# A nanobody against alkylmercury lyase

Our target is alkylmercury lyase from Streptomyces: MNQPETTTRITVLTVPGCPNAPLVRVRIATALAGRTVPVDRVEVPDEEEAVRRGMNGSPAVLVNGTDPFAEPGVRPSLSCRLYRHADGTTDGAPTVADLRRALAASGPAGTPGEG

We begin with this nanobody: QVQLQESGGGLVQPGSSLRLSCAASGFTFSKDLMHWVRQAPGKGPEWVSIISPKGDESNYATSVKGRFSISRDNPSKTLYLQMNSLRPEDSAVYYCAREPEGFITYTGPAYNLDYRGQGTQVTVSS

Predicted structure:
């Protein structure tokens, strides 16, 4: 059987020396607590690679190759990325809750049972 | 040669506090994320906490959040876990583990982390 609905992969894209790389790593580890999910970490050194990889500012988190936090009109860049949270705060990474939601939305077919 | 040595465990009553230490050597401690993981008898490893290289970001498993506090002292290459309001279900062998630079794969309950020490036993019973 094809495995896309049971296989999730995370890719973390950062510029070299990204000051928010530790923050995003802490939150991903927390969001994944006890789950088996491959996480690749990729350094993106220039704008050509940012375009090729789809890094919309650093750090970026891709779920199965797609940035679930991208807003309309955002373009790949090496810039420092800020994430606005539901409680009105901002910082350099998605929240644990937002990461879990993105994983559920992109993950296995088990979520369609809501209907 | 990477070495991690845990200490500070013991037999305590419920509601007590303990502070675990993890002495590190053989790697650049200040560049690695560090974790605490525990393993109770008959269970698989359970992730407990993580702390960033500078110590300014941390997080916890929901079962311990609000009771446990992770910290580090980079000059002395020592990781700490302050455990307050201990419960019988906290009884386990506690290990520190490092998350080195480069590619990692989070697999299984305790992640694919680098364990080197013998752990330290925490037993909470009346």
């Amino acid at each position: 059987m094809n495995q896309p609905e049971t296989t999730t992969r995370i890719t973390v894209l950062t510029v070299p020396g990204c000051p928010n790389a530790p923050l995003v790593r802490v939150r991903i580890a927390t969001a994944l607590a006890g789950r088996t999910v491959p996480v690749d970490r990729v350094e993106v050194p220039d704008e050509e690679e940012a375009v090729r990889r789809g890094m919309n500012g650093s750090p970026a988190v891709l779920v199965n190759g797609t940035d679930p936090f991208a807003e309309p009109g955002v373009r790949p860049s090496l810039s420092c990325r800020l994430y606005r949270h539901a409680d009105g705060t901002t910082d350099g990474a998605p929240t644990v809750a937002d990461l879990r939601r993105a994983l559920a939305a992109s993950g296995p077919a088990g979520t369609p049972g809501e209907g | 040669q990477v070495q991690l040595q845990e200490s500070g465990g013991g037999l305590v009553q419920p509601g007590s506090s303990l502070r675990l230490s993890c002495a590190a050597s053989g790697f650049t401690f200040s560049k690695d994320l560090m974790h605490w993981v525990r393993q109770a008898p008959g269970k698989g490893p359970e992730w407990v906490s993580i702390i960033s290289p500078k110590g300014d970001e941390s997080n916890y498993a929901t079962s311990v959040k609000g009771r446990f506090s992770i910290s580090r002292d980079n000059p002395s290459k020592t990781l700490y876990l302050q455990m307050n309001s201990l419960r019988p279900e906290d009884s386990a062998v506690y290990y520190c583990a490092r998350e080195p630079e480069g590619f990692i794969t989070y697999t299984g309950p305790a992640y694919n982390l680098d364990y080197r020490g013998q752990g330290t036993q925490v037993t909470v019973s009346s």

The site has two main parts. One is a target helix carrying Pro22, Leu23, Arg25, Val26, Ala29, Thr30 and Leu32. The other, reached through a short loop around Gly34, is a strand running from Val37 to Glu43.

The binder meets the helix with Leu33 of CDR1, framework Trp47 and several CDR2 residues. In CDR3, Glu99 forms salt bridges with target Arg25 and Arg41, Tyr106 spans helix and strand, and Tyr111 rests on the helix's end.

Numbering is sequential along each chain, not by an antibody scheme. All structures and binding effects here are computed, and none is measured. We compare each variant with the working design, the best one so far.

## CDR3 and its neighbouring loops

We first combine Glu57→Trp and Asn59→Leu in CDR2 with Phe103→Trp and Tyr111→Val in CDR3, and predicted binding is reduced. The original residues lie against target Leu23, Thr30, Asp40 and Ala29, respectively. The variant cannot be placed reliably, so its contacts are unknown, but valine lacks the hydroxyl that lets Tyr111 hydrogen-bond to the target's Ala29 backbone.

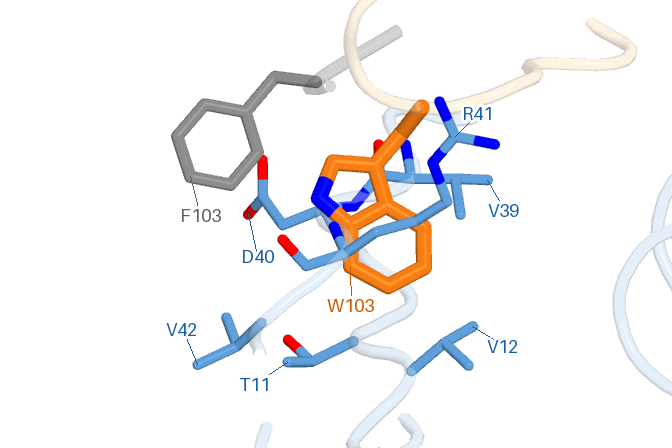
Phe103→Trp near target Val39, Asp40 and Arg41, with the old side chain gray, the new one orange and target residues blue. These views use one predicted model apiece and draw its polar contacts as dashes; a bond that most other predictions lack is treated as absent in the text.

Leu33→Val, Ser58→Thr, Tyr106→Asn and Pro109→Gly, spread over all three CDRs, are predicted to impair binding. Binder Leu33 normally leans on target Arg25, and Tyr106 on target Ala29, Leu32 and Val39, while the other two are peripheral. Smaller side chains may give up that packing, though we have no dependable structure to check.

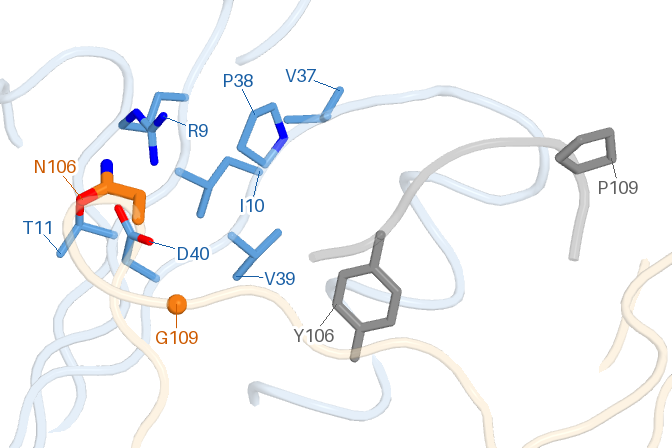
Tyr106→Asn and Pro109→Gly, with target Val37, Pro38 and Val39.

With Tyr106→Phe and Thr107→Phe in CDR3, predicted affinity is lower. Position 106 keeps its ring but loses its hydroxyl, and a bulky ring replaces the threonine that sits against target Thr36. The modelled complex is too uncertain to tell us which matters.

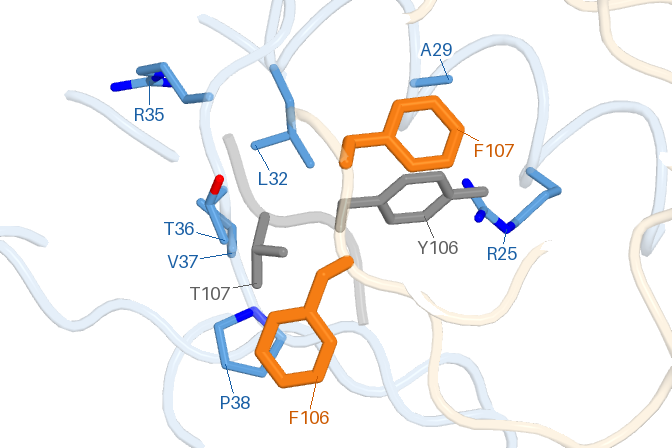
Tyr106→Phe and Thr107→Phe near target Ala29, Leu32 and Thr36.

Gly102→Leu and Gly108→Met, also in CDR3, are expected to reduce affinity. The backbone of binder Gly102 hydrogen-bonds to target Arg41, and Gly108 brushes the target's loop. New side chains could crowd these places or restrict the backbone, but no clear binding mode emerges.

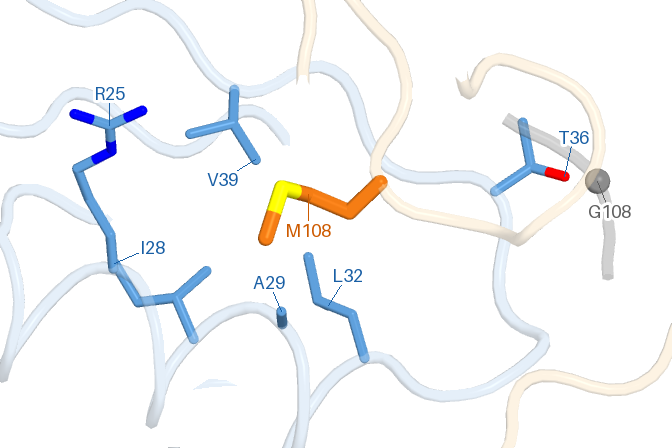
Gly108→Met, with target Ala29, Leu32 and Val39.

The CDR3 pair Glu101→Asp and Tyr106→Met is predicted to be damaging. Binder Glu101 only grazes target Arg41, so suspicion falls on losing the ring against target Ala29, Leu32 and Val39. A flexible methionine may cover that patch less well, although its placement is unresolved.

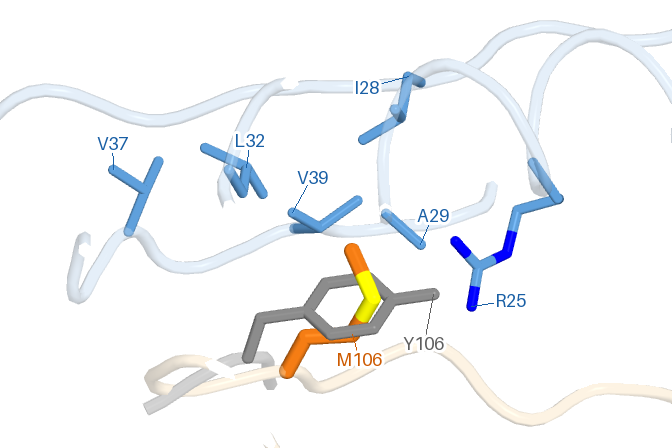
Tyr106→Met among target Ile28, Ala29, Leu32 and Val39.

When Gly102→Leu comes with Tyr111→Gln, predicted binding is reduced. Glutamine can hydrogen-bond, but it lacks the broad face that tyrosine lays on target Ala29 and Leu32. Without a trustworthy model of the variant, that explanation remains an inference.

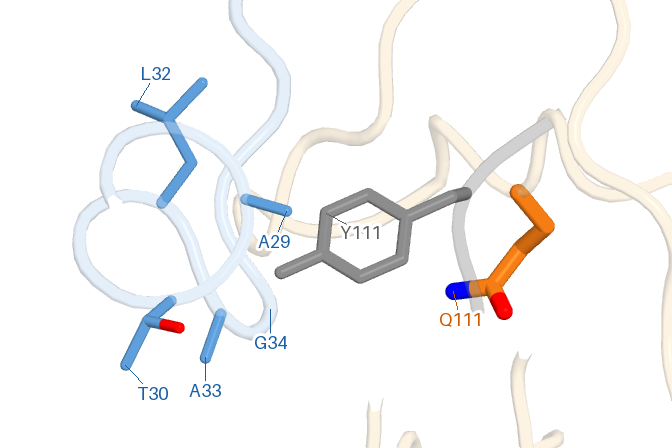
Tyr111→Gln beside target Ala29, Leu32 and Ala33.

Pair Gly102→Leu with Ser58→Tyr in CDR2 instead, and predicted binding is essentially unchanged. Either residue at 58 just skims target Val26. The binder shifts: position 102 loses its hydrogen bond to target Arg41, Ile104 stops packing there, and Tyr111 lets go of target Ala29. The contacts do not explain why this costs so little. Leucine at 102 can evidently be tolerated, but we keep the starting sequence.

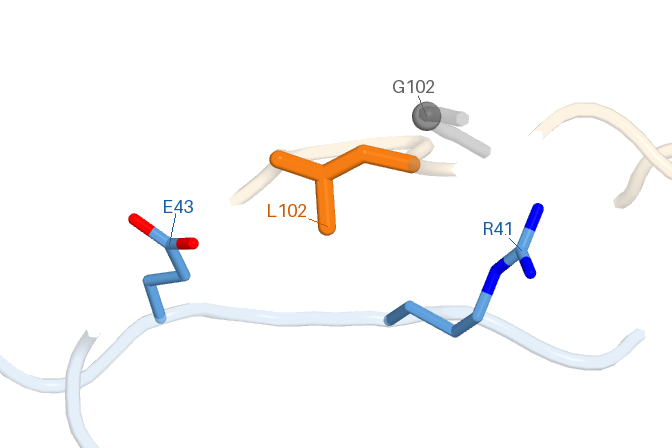
Gly102→Leu near target Arg41 and Glu43.

## CDR2 and the helix

Ser52→Lys and Glu57→Ile, both in CDR2, are predicted to impair binding. Binder Ser52 lies at the edge of target Pro22 and Val26, and Glu57 rests on target Leu23. A long, charged lysine may suit this nonpolar surface poorly, though the new contacts cannot be read with confidence.

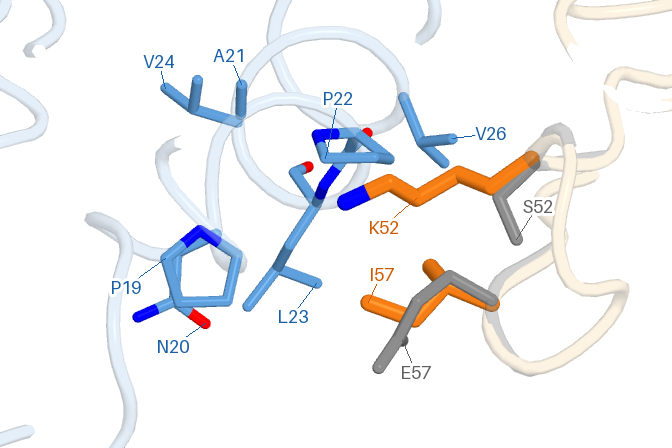
Ser52→Lys and Glu57→Ile, with target Pro22, Leu23 and Val26.

For Pro53→Val in CDR2 with Tyr111→Phe in CDR3, predicted affinity is lower. We remove a rigid proline that sits on target Pro22, along with the hydroxyl that reaches the target's Ala29 backbone. Either loss could matter, and the variant's orientation is uncertain.

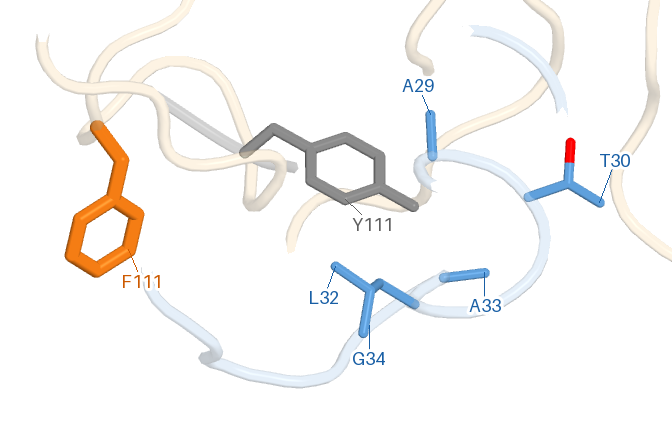
Tyr111→Phe beside target Ala29, Thr30 and Leu32.

Together, Ser52→Gly, Pro53→Ser, Tyr106→Phe and Thr107→Gln are expected to reduce affinity. The first two may loosen CDR2 opposite target Pro22, while the others alter CDR3 where it meets target Leu32 and Thr36. No convincing complex is available to separate these effects, and the starting sequence remains our working design.

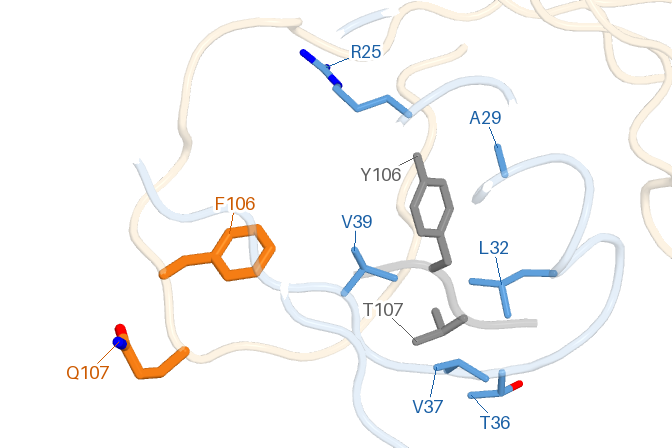
Tyr106→Phe and Thr107→Gln near target Leu32, Thr36 and Val39.

## CDR1 and the middle of CDR3

Leu33→Phe in CDR1, with Tyr106→Phe, Gly108→Leu and Ala110→Leu in CDR3, is predicted to improve binding. Where leucine packs only against target Arg25, binder Phe33 also covers target Pro22 and Val26. An aromatic ring plausibly suits this patch of nonpolar side chains and arginine stem. Binder Glu57 gains contact with target Val26 too.

There are costs. Binder Phe106 keeps target Leu32 and Val39 but gives up Ala29 and the backbone hydrogen bond with Val37, and neither new leucine finds a steady partner. Binder Pro53 leaves target Pro22, while Glu99 and Pro100 lose their bonds to target Arg41. Phe33 is a tempting explanation for the net gain, but no variant isolates it. All four substitutions enter the working design.

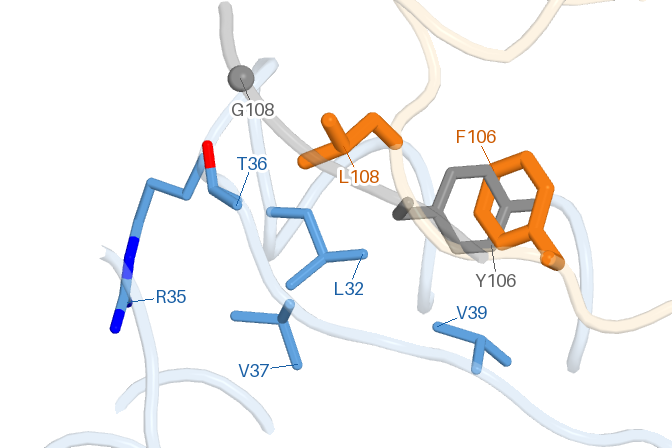
Tyr106→Phe and Gly108→Leu, with target Leu32, Thr36, Val37 and Val39.

Ile104→Gly and Leu110→Glu in CDR3 are expected to enhance affinity. The isoleucine only brushes target Val39, whereas glycine makes a backbone-to-backbone hydrogen bond with target Arg41. That arginine also regains its salt bridge with binder Glu99 and its hydrogen bond with Pro100, and now lies against Phe106. Binder Glu110 just reaches target Gly34. Shedding a branched side chain may let CDR3 settle against the strand, though the two changes are not tested apart. We carry both forward.

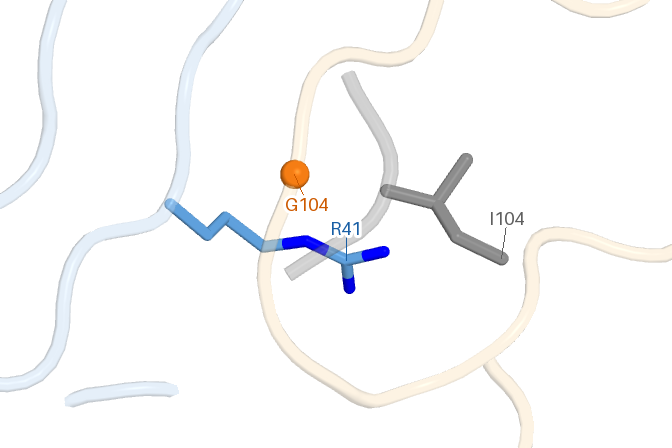
Ile104→Gly beside target Arg41.

Now take Pro109→Gly with Glu110→Leu, which restores the leucine: predicted affinity is higher. Binder Leu110 packs against target Gly34 and pairs with its backbone. Gly109 lightly touches the target's loop, where proline has no steady contact, and binder Leu108 gains packing on target Val39. In exchange, binder Trp47 and Ile50 lose contact with target Ala29, and Asn59 loses a hydrogen bond to target Thr30.

Since leucine at 110 has no steady partner when it follows proline, we can infer that glycine frees the backbone to bring it in. This variant becomes the working design.

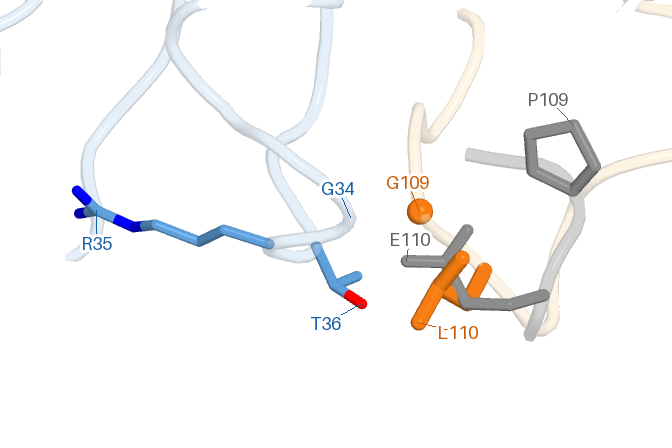
Pro109→Gly and Glu110→Leu at target Gly34, Arg35 and Thr36.

## Across the helix, loop and strand

Ile50→Gln in CDR2 and Pro100→Tyr in CDR3 are predicted to be severely damaging. Binder Ile50 sits on target Val26, and the Pro100 backbone hydrogen-bonds to target Arg41. Glutamine puts a polar group into a hydrophobic contact, and losing proline may reshape CDR3. Both ideas are tentative, because the variant has no well-defined position on the target.

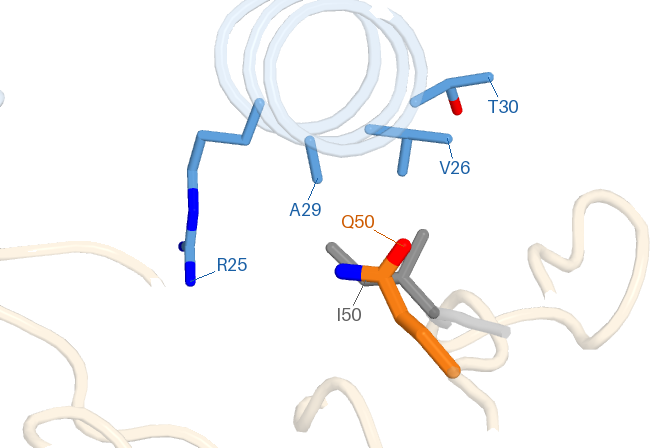
Ile50→Gln near target Val26, Ala29 and Thr30.

With Ser52→Tyr in CDR2 and Glu99→Gln in CDR3, predicted binding is sharply reduced. Neutral glutamine cannot keep the salt bridges to target Arg25 and Arg41, and tyrosine may be too large beside target Pro22 and Val26. We get no reliable structure and cannot divide the blame.

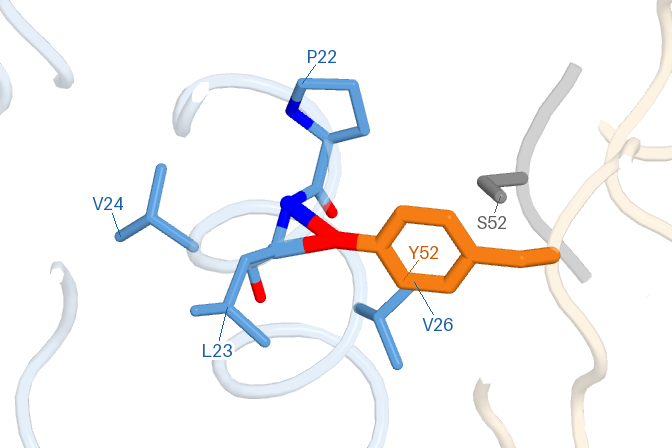
Ser52→Tyr near target Pro22, Leu23 and Val26.

Ser52→Arg and Gly109→Glu are expected to reduce affinity greatly. Both replace small, lightly contacting residues with long, charged ones, the first by target Pro22 and Val26, the second by the target's loop. Crowding or lost flexibility could be responsible, but the new arrangement is undetermined.

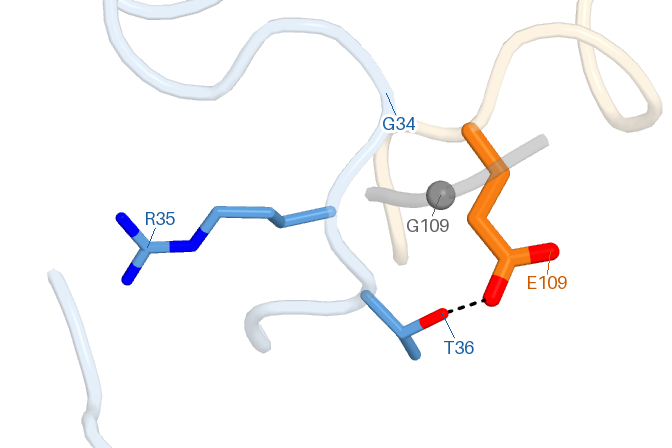
Gly109→Glu beside target Gly34, Arg35 and Thr36.

Thr107→Ile and Leu108→Phe in CDR3 are predicted to be tolerated, with no clear gain. Binder Ile107 packs against target Pro38, which threonine only grazes. Phe108 keeps the leucine's backbone bond with target Val37 and its contact with Val39, and adds target Ala29 and Leu32. The contacts do not explain why this extra packing brings no benefit, and we adopt neither substitution.

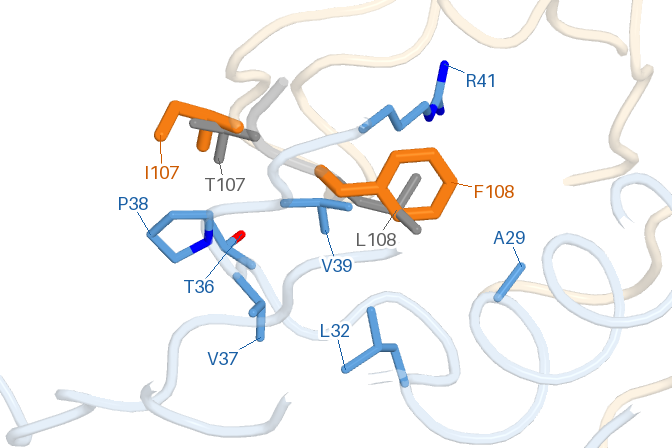
Thr107→Ile and Leu108→Phe among target Ala29, Leu32, Pro38 and Val39.

## The whole interface

The best design carries Leu33→Phe, Ile104→Gly, Tyr106→Phe, Gly108→Leu, Pro109→Gly and Ala110→Leu. Its predicted binding is far better than at the start, and its interface is modelled with confidence.

Here is its sequence: QVQLQESGGGLVQPGSSLRLSCAASGFTFSKDFMHWVRQAPGKGPEWVSIISPKGDESNYATSVKGRFSISRDNPSKTLYLQMNSLRPEDSAVYYCAREPEGFGTFTLGLYNLDYRGQGTQVTVSS

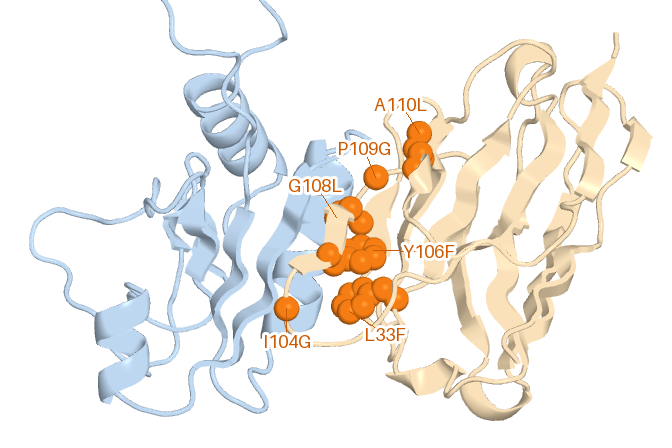
The final complex, with the target pale blue, the binder pale orange and side chains that differ from the start as orange spheres.

So what does this target want? On its helix, the predictions favor a largely hydrophobic cover: an aromatic residue at binder position 33 over target Pro22, Arg25 and Val26, with Ile50 on target Val26 and Trp47 on target Thr30 and Ala33. Binder Glu57 and Asn59 complete that surface, and an acidic residue at 99 bridges target Arg25 and Arg41.

Along the strand and loop, they favor backbone pairing. Binder Gly104, Phe106, Leu108 and Leu110 pair with target Arg41, Val39, Val37 and Gly34, respectively. Glycines at 104 and 109 appear to allow that path, while hydrophobic side chains at 103, 106, 108 and 110 supply packing. Binder Pro100 and Thr105 add hydrogen bonds to target Arg41 and Asp40.

The predictions argue against a polar residue at binder position 50, bulk at 52, neutralizing 99, replacing Pro100, or glutamate at 109. Each of these comes with another substitution, however, so each warning is an inference.